# Designing a nanobody against a YlmC/YmxH family sporulation protein

The target is a YlmC/YmxH family sporulation protein from Caldibacillus debilis.

Target sequence: MYFFQLQAKEIINMTDGRRLGVVVDLDIEPESGKIKSLIVRKRFSLRNRKDGKEEYVIPWSGILKIGEDVLFVRLNDGGKRKI

Starting nanobody, numbered sequentially along the chain: QVQLVESGGGLVQAGGSLRLSCAASGSVSSVYRFGWYRQAPGKQRDFLAVITKSGSDFYADSVKGRFTISRDNAKNTAYLQMNSLKVEDTAVYYCAAALGMYSDFSYWGQGTQVTVSS

Predicted structure:
């Protein structure tokens, strides 16, 4: 899977059914080269003018299923961070 | 503009089965995602199952193998087949819908009570 294919998927948090956004960055463990986490942010919209201030850090272990057009995740408390 | 109506809830004995329906009506041509959630008294709302228009689905571990989500796209209706019911499945069951791929679950039904007796 190429990174742009991963970025094309909508990230849905199954805990509350909310759309978290799309992958904008990866946190890579440099010694192993493994993906540690996905960095997820909502696309900009007029409805959500604060969109650029909220990111979600989703551990790779939090991915429940990779679908064709969606990525289902479980985000427990404390996954959200502000920029 | 869109309403979700759950039906099929009720009282059932442990080990029994029940099928919930969720019909989307109003100004709706299609529903992209349907989801089922439940809430027991004093608890947070729990995710159960989701199905997308493309057929991608996912189940919470607590119901995997016992519950089956399905949908009828022509009727804009989702179903939850619940088998091998347990007393701990007692809750109000909610249907949720997102009309587009880029939408949250923004439409929610009023809920239907499911009570499982021993």
């Amino acid at each position: 899977m190429y990174f742009f294919q991963l970025q094309a998927k909508e990230i849905i948090n199954m805990t509350d059914g909310r759309r978290l956004g799309v992958v904008v960055d990866l946190d890579i463990e440099p010694e192993s080269g493994k993906i540690k986490s996905l960095i997820v942010r909502k696309r900009f919209s007029l409805r959500n003018r604060k969109d650029g201030k909220e990111e979600y850090v989703i551990p790779w272990s939090g991915i429940l299923k990779i679908g064709e057009d969606v990525l289902f995740v479980r985000l427990n408390d404390g996954g959200k961070r502000k920029i | 503009q869109v309403q979700l109506v759950e039906s099929g809830g009720g009282l059932v004995q442990a080990g029994g089965s029940l099928r919930l329906s969720c019909a989307a009506s109003g100004s709706v041509s299609s529903v992209y995602r349907f989801g089922w959630y439940r809430q027991a008294p004093g608890k947070q709302r729990d995710f159960l199952a989701v199905i997308t228009k493309s057929g991608s689905d996912f189940y919470a571990d607590s119901v995997k193998g016992r519950f089956t989500i399905s949908r009828d796209n022509a009727k804009n209706t989702a179903y939850l087949q619940m088998n091998s019911l347990k007393v701990e499945d007692t809750a109000v069951y909610y249907c949720a819908a997102a009309l587009g791929m880029y939408s949250d679950f923004s439409y929610w039904g009023q809920g239907t009570q499911v009570t499982v007796s021993s």

All structures here are computed, and each sequence change is judged by prediction rather than measurement.

## The binder's three CDR loops

What happens when the binder takes R to Y at position 33 and V to W at position 50? The pair is predicted to destabilize the complex. In the starting design, R33 of CDR1 rests against target I12, and V50 of CDR2 against target M14 and F72. Tryptophan may be too bulky there, but the new design cannot be placed reliably, and either replacement could be responsible.

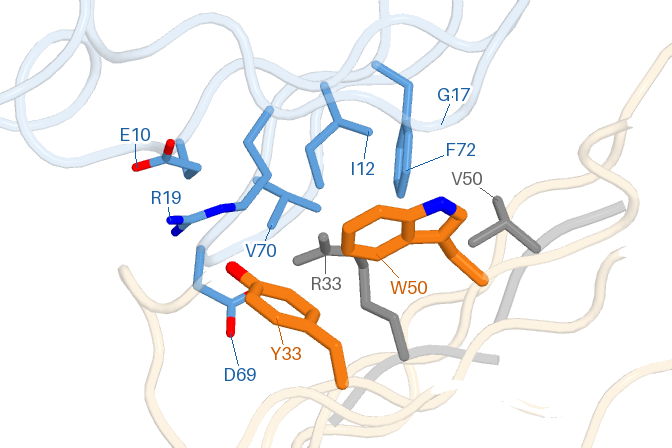
V to W at 50 and R to Y at 33 near target I12 and F72, with old side chains gray, new ones orange and target residues blue. In every panel, a dashed line is a polar contact in that particular model; the discussion ignores those that don't recur across predictions.

Does S to E at position 103 make a difference? Predicted stability stays about level, so the starting design remains the current lead. This CDR3 serine only grazes target R19. Glutamate could in principle pair with arginine, but the model is too uncertain to show whether it does.

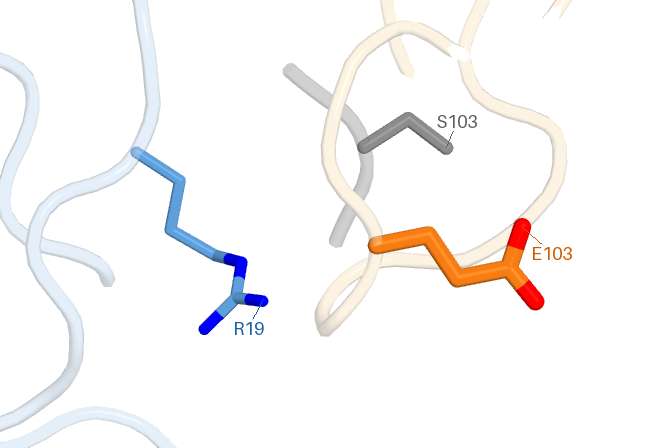
S to E at 103, beside target R19.

How about T to V at position 52 with D to S at position 104? This design is predicted to destabilize the complex. Binder T52, in CDR2, lightly brushes target V70, while D104, in CDR3, hydrogen-bonds to the backbone of target R19. The replacements remove a hydroxyl and a negative charge, respectively. With no trustworthy new pose, it is unclear which loss matters.

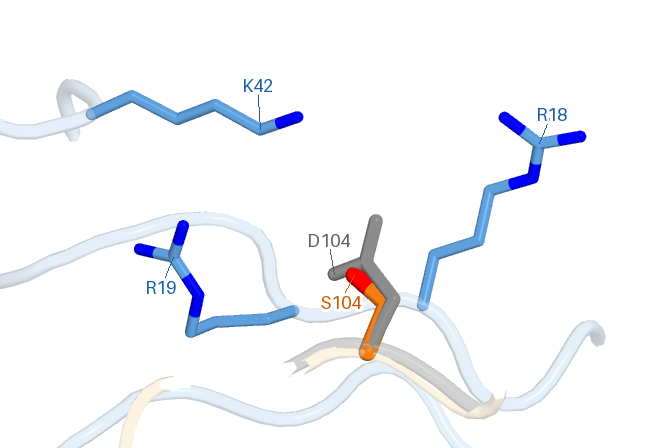
D to S at 104, overlaid on the earlier pose, with target R18, R19 and K42.

What follows from Y to D at position 102 and D to N at position 104? Together they are expected to destabilize the complex. Binder Y102 lies against target R43 and bonds through its backbone to target R19. The design gives up that ring and, at 104, keeps aspartate's shape without its charge. Its own contacts are uncertain.

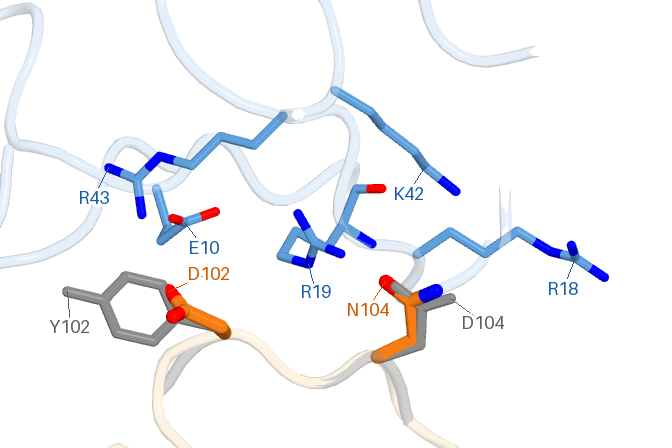
Y to D at 102 and D to N at 104, overlaid on the earlier pose, with target R19, K42 and R43.

And R to G at position 33 alongside F to R at position 58? The prediction is a less stable complex. Glycine has no side chain to lay against target I12. Binder F58, in CDR2, covers target M14, L64, K65 and F72, so arginine would bring a positive charge near a lysine. Both are plausible costs, though no reliable pose confirms either.

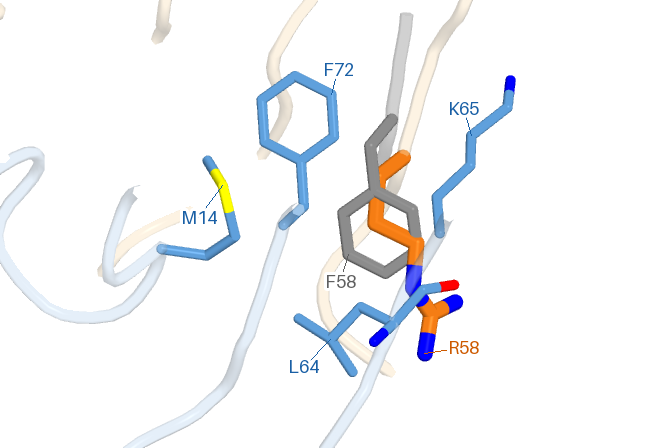
F to R at 58, with target M14, L64, K65 and F72.

How does CDR2 respond to V to N at position 50 and T to R at position 52? These replacements are predicted to destabilize the complex. Asparagine would set a polar group against the hydrophobic target residues M14 and F72, and arginine needs much more room than threonine near target V70. These explanations are tentative, because the binder's placement is unresolved.

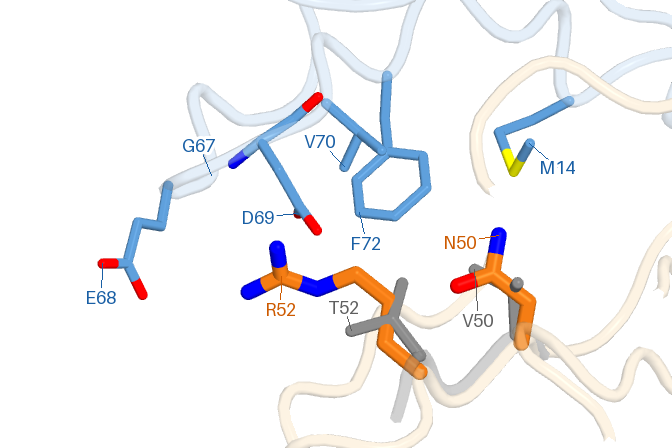
T to R at 52 and V to N at 50, overlaid on the earlier pose, with target M14, V70 and F72.

What does D to I at position 104 do alone? It is predicted to destabilize the complex, leaving the starting design as the current lead. Isoleucine's side chain cannot reproduce aspartate's hydrogen bond to the target R19 backbone. Although the new pose is uncertain, this isolated replacement suggests that the aspartate itself matters.

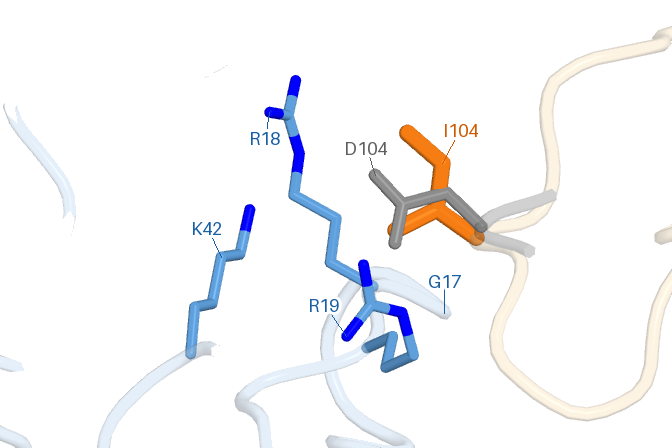
D to I at 104, overlaid on the earlier pose, with target R18, R19 and K42.

## The target's M14 patch and its arginines

What comes of F to Q at position 58? It is predicted to stabilize the complex greatly, and this design becomes the current lead. Glutamine keeps phenylalanine's contact with target M14 and F72 but lets go of L64 and K65. Elsewhere, binder T52 gains a hydrogen bond to target D69, binder S56 meets target F72, and binder D61, in the framework, forms a salt bridge with target R74. Binder Y37 and F105 lose their packing against target D16 and G17, respectively. A slimmer, polar side chain may let CDR2 settle more closely.

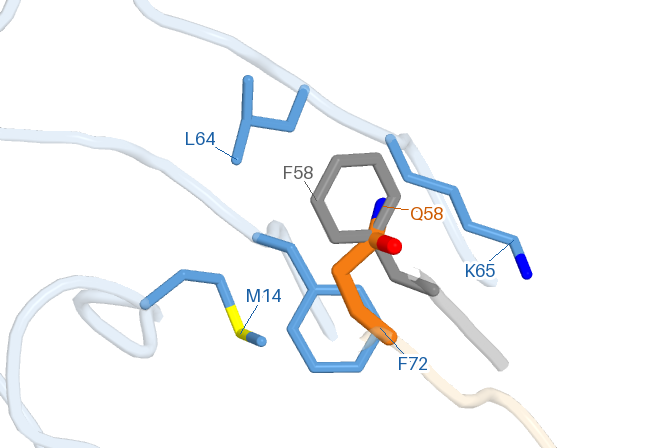
F to Q at 58, with target M14, L64, K65 and F72.

What if CDR3 receives Y to E at position 102 and S to D at position 103? The pair is predicted to stabilize the complex and joins Q58 in the current lead. Binder E102 preserves tyrosine's backbone bond to target R19 and its contact with target R43, adding a salt bridge to R43. D103 sits at the edge of target R19 and R47. Acids suit this basic surface, which may outweigh the like charges now adjacent: binder E102 near target E10, and binder R33 near target R19. The two replacements' shares cannot be separated.

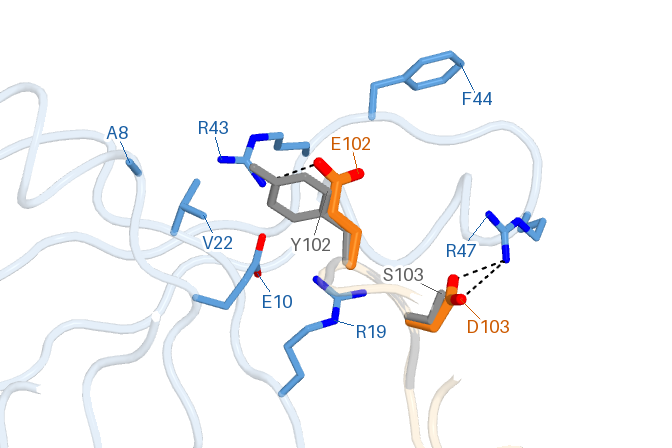
Y to E at 102 and S to D at 103, with target E10, R19, R43 and R47.

## Around the target's E68 and D69 loop and E10

Does anything shift with S to D at position 56 and D back to S at position 103? Predicted stability is essentially unchanged, and the current lead stays. In CDR2, binder D56 keeps touching target F72, reaches G67, and trades serine's hydrogen bond to D69 for one to the E68 backbone. Binder T52 and S54 also lose their bonds to D69, while S103 merely skims target R19. Gains and losses may cancel.

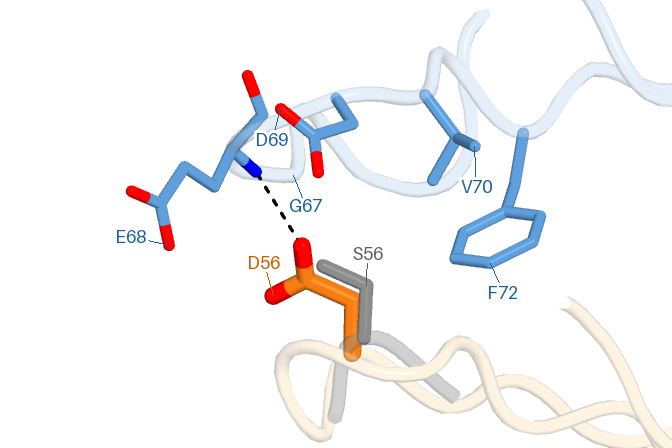
S to D at 56, with target G67, E68, D69 and F72.

How do S to H at position 56 and Q to Y at position 58 fare? They are predicted to destabilize the complex severely. Rings replace binder S56, which bonds to target D69, and Q58, which lies against target M14 and F72. No dependable pose emerges. Crowding would fit the earlier benefit of removing phenylalanine at 58, but histidine may contribute too.

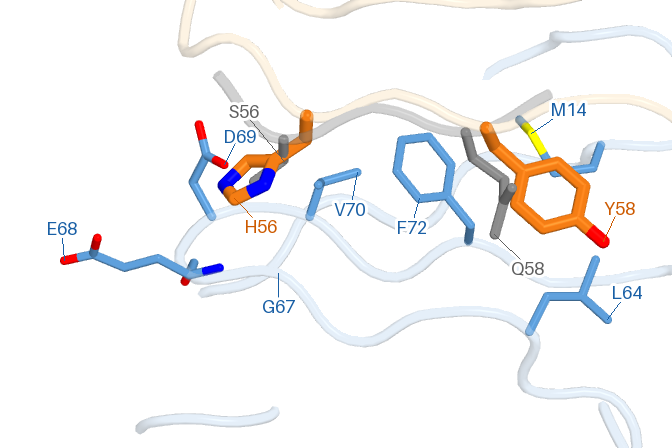
S to H at 56 and Q to Y at 58, with target M14, D69 and F72.

What about S to Y at position 54 with M to F at position 101? The complex is predicted to be about as stable as before, and neither is kept. In CDR2, binder Y54 leans on target D69 where serine made a hydrogen bond. In CDR3, F101 retains methionine's contact with target E10 but not D69, and binder Y32 also loses its packing against D69. These sites seem to accommodate rings without a net benefit.

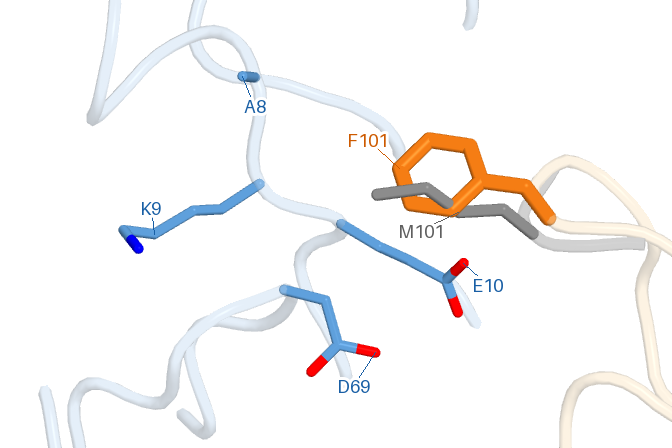
M to F at 101, with target E10 and D69.

Does E to D at position 102 matter? It leaves predicted stability much the same, so E102 stays. The shorter acid keeps the backbone bond to target R19. It loses the contact and salt bridge with target R43 but also escapes the like charge of target E10, and these effects may offset each other.

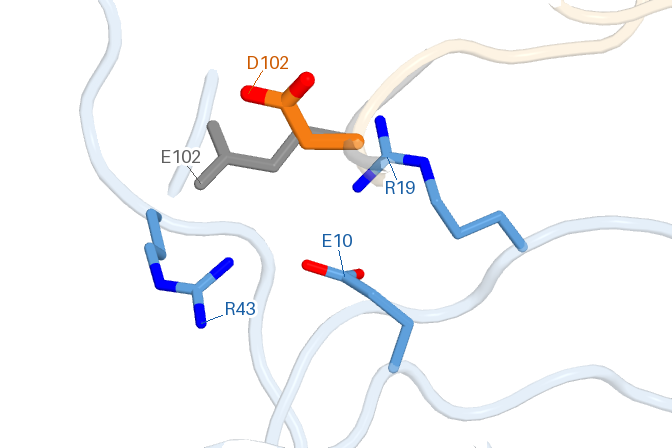
E to D at 102, with target E10, R19 and R43.

What is the effect of S to K at position 54 and Q to N at position 58? This design is predicted to stabilize the complex and becomes the current lead. Binder K54 gives up serine's hydrogen bond to target D69, lying instead along E68 and D69 and forming a salt bridge with E68. N58 retains target M14 and F72 and adds K65. Lysine complements the acidic loop and asparagine keeps a compact amide at 58, though neither is tested alone.

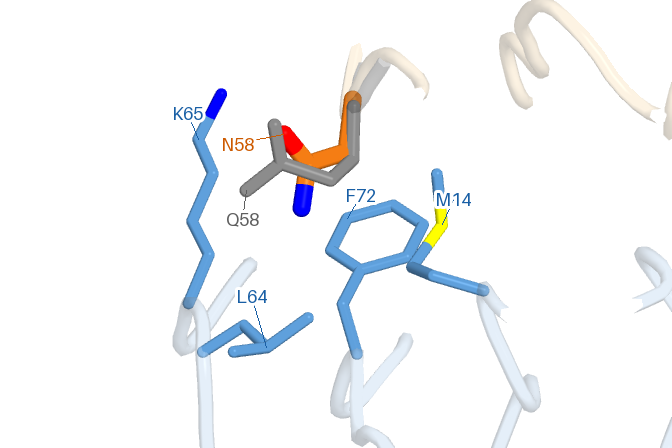
Q to N at 58, with target M14, K65 and F72.

## The target's surface around R19 and K65

What results from R to D at position 33 and S to D at position 56? The combination is predicted to destabilize the complex. Binder D33 turns a like-charge encounter with target R19 into a salt bridge but loses arginine's contact with target I12. D56 touches more of the target's G67 to V70 stretch than serine does, yet brings its charge close to E68. Binder D104 gains a salt bridge to target R18, while binder Y32 and T52 lose their hydrogen bonds to target D69. The new salt bridges apparently do not repay these costs.

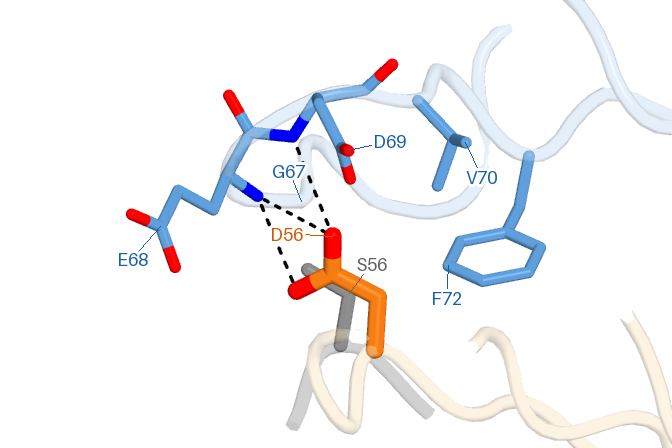
S to D at 56, with target G67, E68, D69, V70 and F72.

Is F to Y at position 105 consequential? The predicted effect is neutral, and the current lead keeps F105. Either ring, at this end of CDR3, only grazes target G17, so the added hydroxyl seems to have little to engage. Binder Y32 loses its packing against target D69 without evident cost.

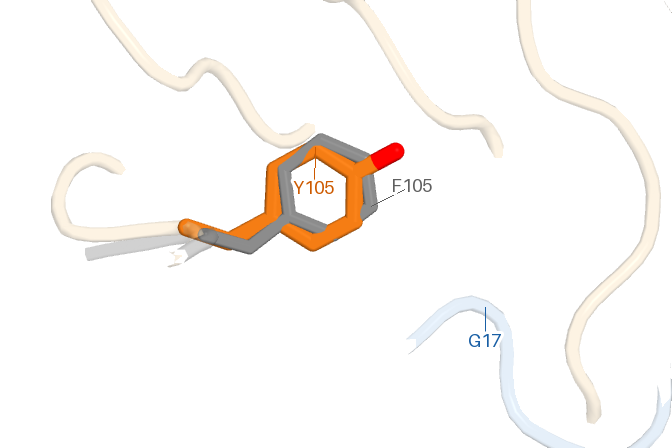
F to Y at 105, beside target G17.

What happens with D to I at position 57? It is predicted to destabilize the complex sharply. This CDR2 residue keeps its backbone hydrogen bond to target K65 but loses the salt bridge to the same lysine. Binder K54 also loses packing against target E68, and binder D103 its salt bridge to target R47, although binder F105 moves against target G17. The charge pair with K65 probably helps anchor the binder.

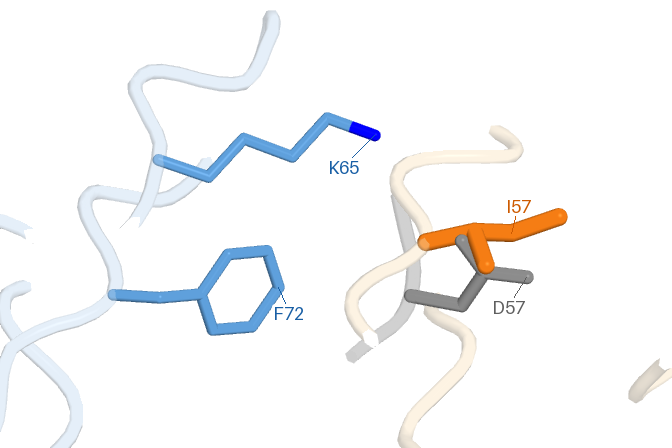
D to I at 57, with target K65 and F72.

Where do N to S at position 58 and D to Y at position 104 leave the design? They are expected to destabilize the complex. Binder S58 holds target M14 and F72 but no longer reaches K65. In the current lead, D104 forms salt bridges with target R19 and K42; tyrosine instead rests against and hydrogen-bonds to target R18. Binder M101 and D103 pick up bonds to R19, but contacts with target I12, E68 and D69 are lost elsewhere. Losing aspartate is a likely cause, though serine may share the blame.

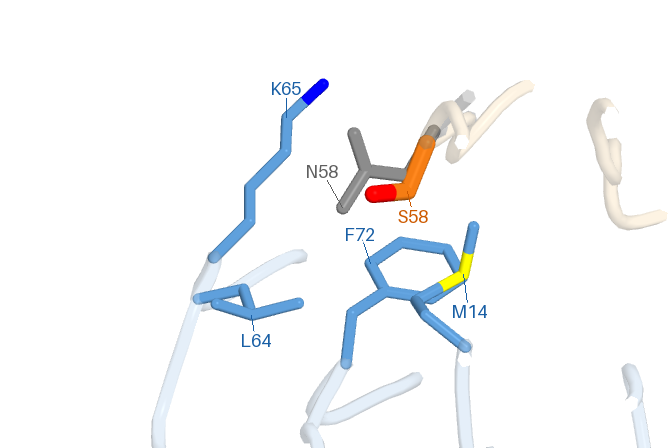
N to S at 58, with target M14, K65 and F72.

How does D to W at position 104 behave by itself? It is predicted to destabilize the complex substantially, so the current lead stands. Tryptophan lies against target R18, forfeiting the salt bridges to R19 and K42. Binder Y32 loses hold of target D69, and binder R33 of target I12. As with every replacement here, a neutral side chain appears unable to do aspartate's job.

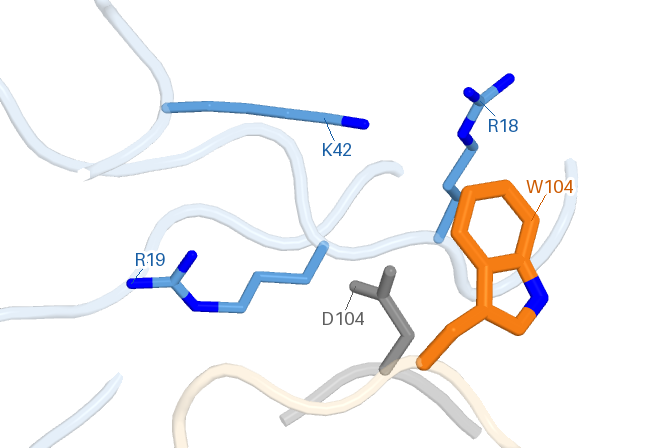
D to W at 104, with target R18, R19 and K42.

## The interface as a whole

The best design carries K54, N58, E102 and D103. It is predicted to form a far more stable complex than the starting nanobody, and its interface is modelled with confidence.

Final sequence: QVQLVESGGGLVQAGGSLRLSCAASGSVSSVYRFGWYRQAPGKQRDFLAVITKKGSDNYADSVKGRFTISRDNAKNTAYLQMNSLKVEDTAVYYCAAALGMEDDFSYWGQGTQVTVSS

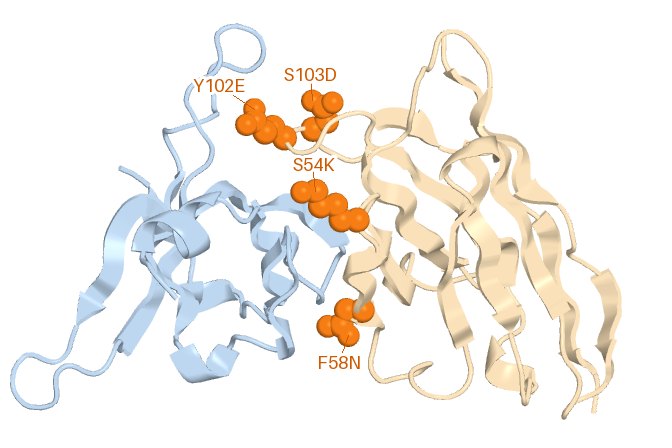
The whole final complex, with the target pale blue, the binder pale orange and side chains that differ from the start as orange spheres.

What does this target want from a binder? The predictions favor aspartate at binder position 57, facing target K65, and at 104, facing target R19 and K42. Over target M14 and F72, they favor a modest amide at 58, glutamine or asparagine, alongside V50. Acids at 102 and 103 suit target R43 and R47, though the evidence comes from a paired change and either acid serves at 102.

At the target's E68 and D69 loop, the favored arrangement has lysine at binder position 54 and hydrogen bonds from Y32, T52 and S56. R33 against target I12 is worth keeping, although it is never replaced alone. Binder positions 101 and 105 appear more forgiving.

The predictions argue against removing the charge at 57 or 104 and against an aromatic ring at 58. Less firmly, they discourage bulky side chains at 50, 52 and 56, and gaining a salt bridge at the expense of the contacts around it.